Biochemist: The target is a Mur ligase C-terminal domain-containing protein from Cyclobacteriaceae. Where is the site?

Structural biologist: Along a strand and neighbouring helices and loops. All structures and outcomes here are computed, so real binding may differ.

Biochemist: The target reads: MINTMAAIAAARSIGLEWAGISAALQNFVNAPHRLEYVGSISGVEFYNDSKATNVDAVWYALDSFEKPLILIMGGTDKGNDYSQIDELVRNKVKTIVALGIDNSKIEKHFKGYAKDVASTDSVFNAIEIAFMKAKPGDVVLLSPACASFDLFKNYEDRGDRFKEAFHALKNKVESNQKAST

Our starting minibinder reads: FSRKVASFHIPPGNLRDKNGKKVISVLAEIYARPVNDNGDILVFLSLRVRDEDGRITDYVTSVLLKR

A model of the two together, with the target as the first chain:
Amino acid sequence: MINTMAAIAAARSIGLEWAGISAALQNFVNAPHRLEYVGSISGVEFYNDSKATNVDAVWYALDSFEKPLILIMGGTDKGNDYSQIDELVRNKVKTIVALGIDNSKIEKHFKGYAKDVASTDSVFNAIEIAFMKAKPGDVVLLSPACASFDLFKNYEDRGDRFKEAFHALKNKVESNQKAST
Amino acid sequence: FSRKVASFHIPPGNLRDKNGKKVISVLAEIYARPVNDNGDILVFLSLRVRDEDGRITDYVTSVLLKR
């Protein structure tokens, strides 16, 4: 499937330079679990970056936002060095919500950089914590820096459960279906 | 935004966390947040549990109070 799209793009590359660039940018923006916009609740936007299974990916995610962030991160640590994101966390992240079975490394590392660190082993609880701490204009970002195997089947499952938790909270807050009368 | 409306400590007694560590404090907090134009309020019930190693576990749930 992907190779078919690549073959089409390559065959048209000379005449469709702009179309190829536009398609690549749209595919990146719209890709599931890669900085995926999920929705908003009460002026708080939610993004799913569950594919961010390493610190480099989280660096790019944090750099992408200018709004204040609540960062949900954690999982199965692969010997991560979080120091790469220290200054982005200090400057942009109001709260880290550590999501994993063992969050002690994240808690200890960010003690001097994040203003607030919460800790949970439930994505539904993580969404509740994040929204409780958020103000209108803030962004809640799942960008874990970790593999997902401690709590989830894979990173797609983590992202899908994050979206499920978002929709559960949104439905609780916003009975936005119009009455049939 | 959420406004804190209550904060109090619950005696931990002999509680232990999932790692078998002694719980040394439980902070309960209640927050209220206006969440839509209907006058509805989302009430958060928050417990922050701290163990003897300094680890934190947060439990938060919410209920919508319709106007």

Changed positions are the binder's, and their partners the target's. The first design has F to N at position 1, N to R at 19 and D to N at 58. F1 touches K135, N19 nothing steadily, and D58 A118, S119 and N125. Help, hindrance or neither?

Structural biologist: Neither, by prediction, so the start remains the running best. N58 keeps the backbone pairing with S119 and adds T120, but binder R48 loses its salt bridge to D116. Gains and losses may cancel.

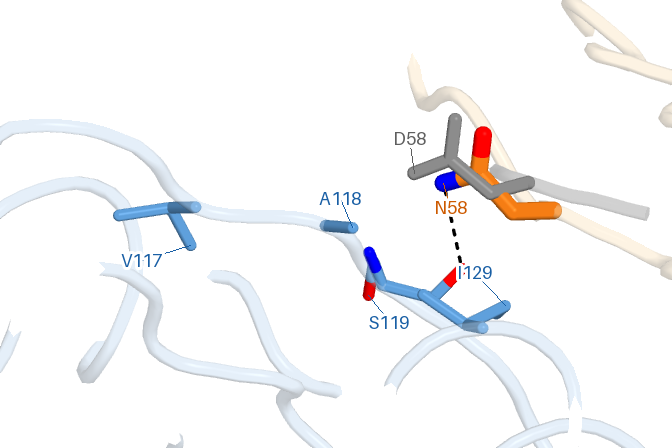
D to N at position 58 near A118 and S119, with the old side chain gray, the new orange and target residues blue. The close-ups each come from a single predicted structure, whose polar contacts are dashed; the text counts only contacts that most of the models share.

Biochemist: Next, S to N at position 2, Y to S at 31, R to S at 33 and R to E at 48. S2 and Y31 contact M132, R33 binds F131 and A134, and R48 pairs with D116. The consequence, briefly?

Structural biologist: A steep predicted decline, with no reliable placement. Small serines probably leave F131 and M132 uncovered, and E48 could repel D116.

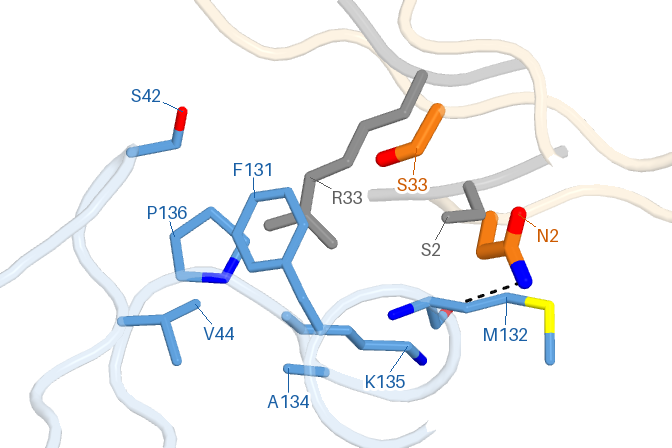
R to S at position 33 and S to N at 2, near F131, M132 and A134.

Biochemist: Take N to R at position 19 and D to N at 58 again, with R to K at 33 and K to P at 66. K66 grazes S175. Would dropping this design mean missing a better binder?

Structural biologist: Yes, it is predicted to bind better and becomes the running best. K33 preserves arginine's hydrogen bonds to the F131 and A134 backbone, while P66 and binder D40 meet N176. The changes at 19 and 58 brought no net gain in the first design, so K33, P66 or retaining F1 may make the difference.

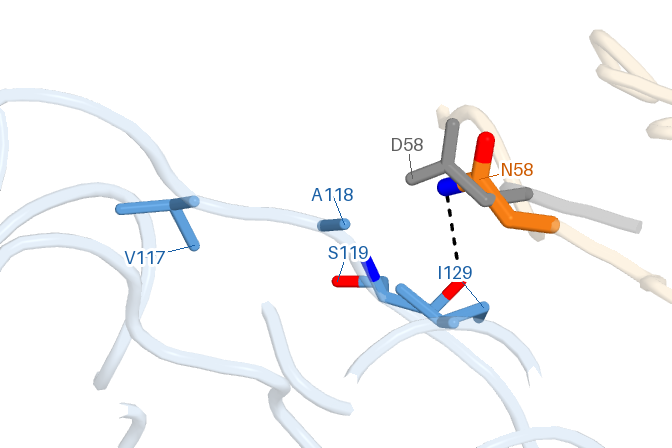
D to N at position 58, near A118, S119 and I129.

Biochemist: Now R to Y at position 19, F to L at 44 and Y to H at 59. R19 brushes I101, F44 lies against F131 and M132, and Y59 contacts D121 and N125. Is binding damaged?

Structural biologist: Badly, in the prediction. Y19 gains I101 and D121, but L44 loses F131 and H59 loses D121. The smaller side chains probably fall short.

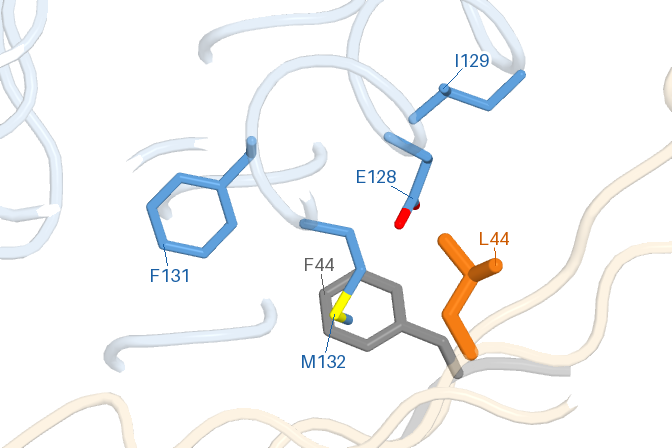
F to L at position 44, near E128, F131 and M132.

Biochemist: Would K to R at position 18, R to M at 19 and L to K at 42 loosen the hold? K18 salt-bridges D121, R19 brushes I101, and L42 rests on F131 and V173.

Structural biologist: Yes, greatly, by prediction, leaving no trustworthy pose. A charge at 42, against hydrophobic partners, is one plausible cause.

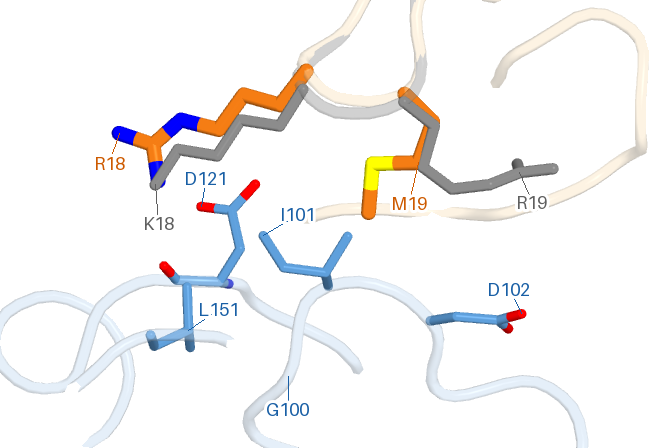
K to R at position 18 and R to M at 19, overlaid on the earlier pose near I101 and D121.

Biochemist: Your verdict on F to N at position 1 with K to R at 4? F1 touches K135; K4 has no steady partner.

Structural biologist: A predicted help, and the new running best. N1 only skims A134 through P136 and R4 stays unengaged, so contacts don't explain it.

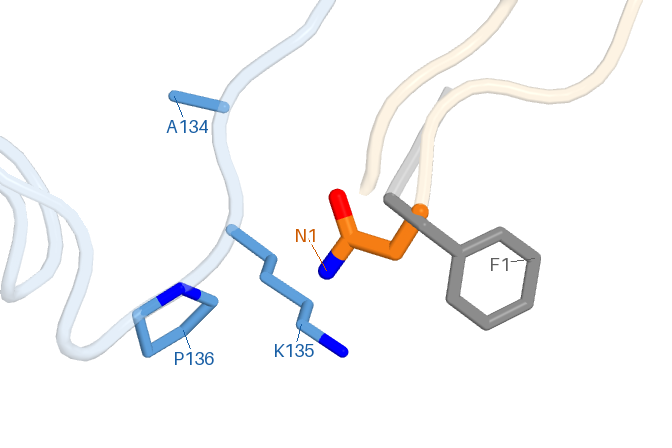
F to N at position 1, near A134, K135 and P136.

Biochemist: Sum up F to W at position 44 with R to A at 55. F44 covers F131 and M132; R55 salt-bridges D102.

Structural biologist: A large predicted decline. W44 keeps both partners and hydrogen-bonds to E128, but the bridge goes and binder L42 loses V173. Lost charge pairing or the bulkier ring could be responsible.

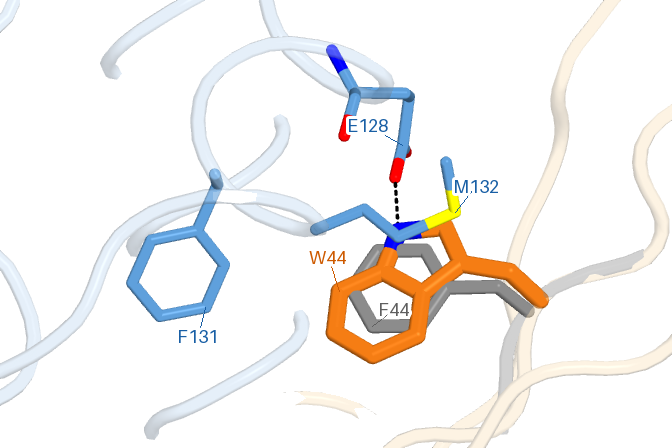
F to W at position 44, near E128, F131 and M132.

Biochemist: Another design has D to N at position 17, I to T at 24 and A to L at 32, none in steady target contact. Can I drop it?

Structural biologist: Keep it: predicted binding improves, making it the running best. The new residues have no steady partners either, so any effect is presumably indirect.

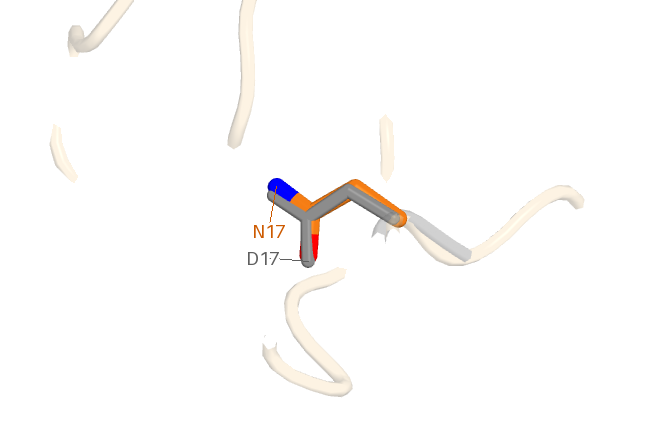
D to N at position 17, with no target residue close enough to draw.

Biochemist: Assess K to E at position 18 with V to W at 63. K18 contacts I101 and bridges to D121; V63 grazes K172.

Structural biologist: Modelled binding suffers. W63 still only grazes K172, while E18 puts a negative charge beside D121, and binder Y59 loses that partner too. Repulsion is the likely cause.

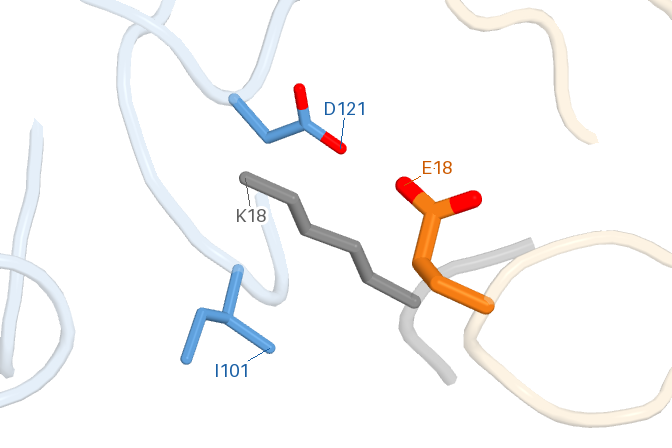
K to E at position 18, near I101 and D121.

Biochemist: Consider K to M at position 18, R to H at 19, Y to R at 31 and S to A at 62. K18 holds D121, R19 now holds I101 and D102, Y31 touches M132, and S62 hydrogen-bonds to E128 and K172. Looser?

Structural biologist: Much looser, as modelled, with no dependable pose. Losing both positive charges near the aspartates and the serine hydroxyl may remove too many anchors.

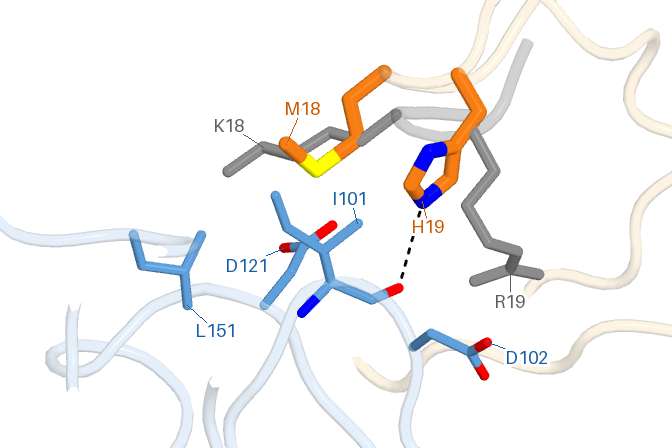
K to M at position 18 and R to H at 19, near I101, D102 and D121.

Biochemist: What about N to F at position 1, K to A at 18, F to I at 44 and T to Q at 61? N1 skims K135, K18 holds D121, F44 covers F131 and M132, and T61 grazes E128 and K172. Help or hindrance?

Structural biologist: A major hindrance, by prediction. F1 settles against K135 and P136, but A18 cannot form the bridge and I44 misses F131. Those losses probably dominate.

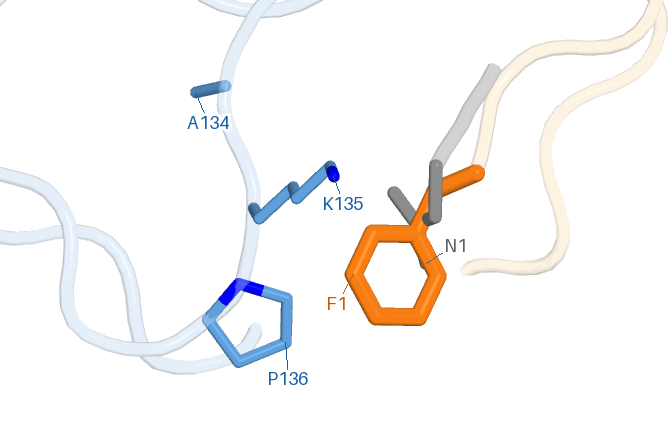
N to F at position 1, near K135 and P136.

Biochemist: Then V to A at position 35, S to G at 46, L to M at 64 and P to Q at 66. V35 nestles against F131 and V173, S46 grazes M132, L64 skims K172, V173 and S175, and P66 now lacks a steady partner. In a word?

Structural biologist: Decline, predicted to be large. M64 reaches V173 and N176, but A35 keeps only its backbone bond to S42. Lost hydrophobic contact may matter, and glycine could weaken the binder's strand.

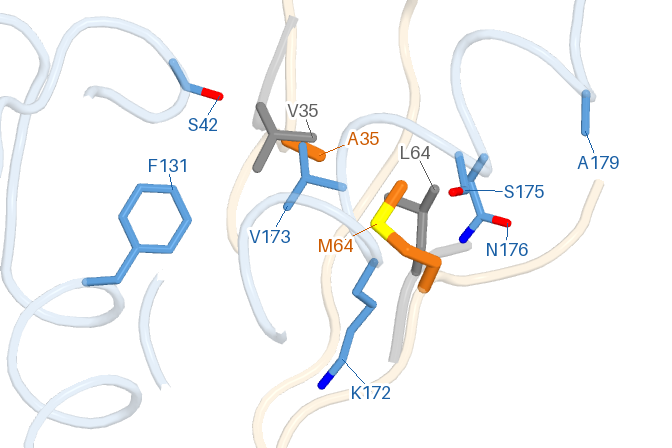
V to A at position 35 and L to M at 64, near F131, V173 and N176.

Biochemist: Would I miss a better binder by dropping R to N at position 19, K to L at 33 and T to S at 61? R19 and K33 hydrogen-bond to target backbone; T61 grazes E128 and K172.

Structural biologist: No, predicted binding falls sharply. N19 merely brushes I101, and L33 touches F131 without hydrogen bonding. Both sites seem to favor long donors.

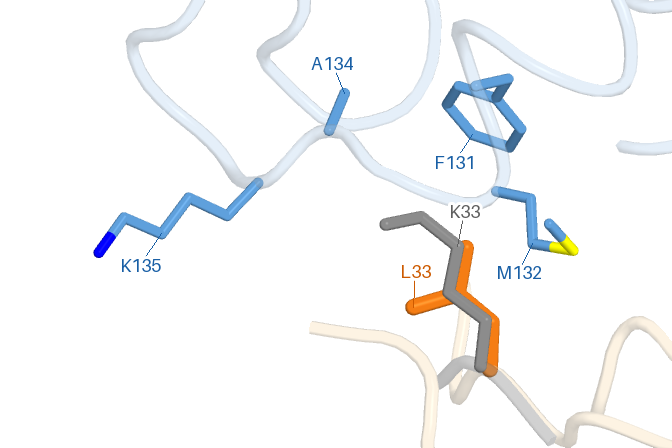
K to L at position 33, near F131 and A134.

Biochemist: Do S to D at position 2, R to N at 19, I to T at 56 and V to L at 63 damage binding? S2 binds M132, R19 holds I101 and D102, I56 skims E107 and S119, and V63 skims K172.

Structural biologist: Severely, by prediction. D2, N19 and L63 lack steady contacts, and T56 only grazes S119. Losing the hydrogen bonds from 2 and 19 probably contributes.

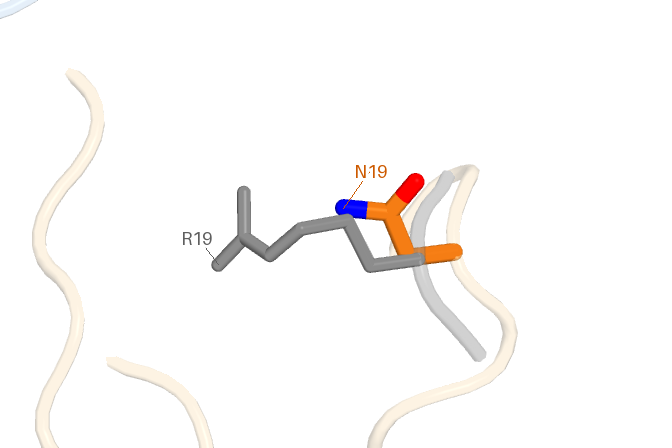
R to N at position 19, with the old binder overlaid on the new pose and no target residue close enough to draw.

Biochemist: Would N to F at position 58 with Y to Q at 59 loosen the hold? N58 bonds to S119 and T120; Y59 contacts D121 and N125.

Structural biologist: Yes, it is expected to loosen. F58 keeps the backbone pairing and gains A118 and I129, but loses the side-chain bond to S119. Q59 loses D121. The extra packing apparently cannot compensate.

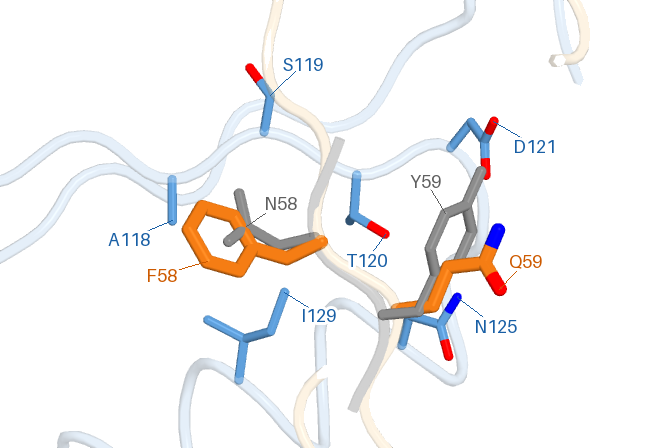
N to F at position 58 and Y to Q at 59, near S119, D121 and I129.

Biochemist: Which design is best overall?

Structural biologist: The one completed by N17, T24 and L32, carrying forward N1, R4, R19, K33, N58 and P66. It is predicted to bind far better than the start, with a confidently modelled interface: NSRRVASFHIPPGNLRNKRGKKVTSVLAEIYLKPVNDNGDILVFLSLRVRDEDGRITNYVTSVLLPR

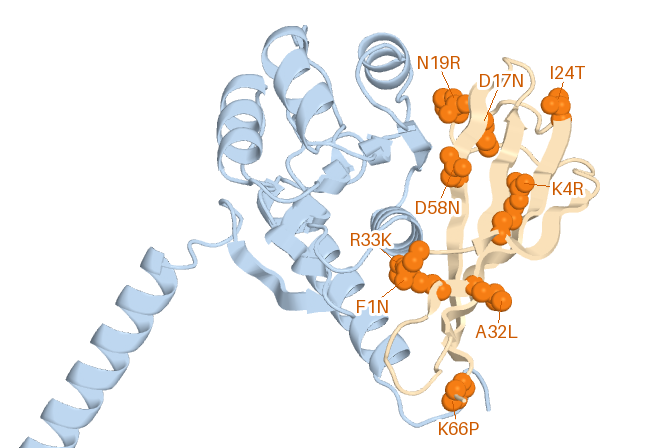
The final complex, target pale blue and binder pale orange, with changed side chains as orange spheres.

Biochemist: So what does this target want?

Structural biologist: The predictions favor hydrophobic binder residues Y31, V35, L42, F44 and V60 over the target's I129, F131, M132 and V173, and backbone pairing from binder N58 to S119. They favor positive charges at binder 18, 19 and 55 facing D121 and D102, a long donor at 33, and hydroxyls at 2, 59 and 62. They disfavor an acid at 18, a charge at 42, resizing F44, and shortening 19, 35 or 59. Every design combines changes, so these individual preferences remain inferences.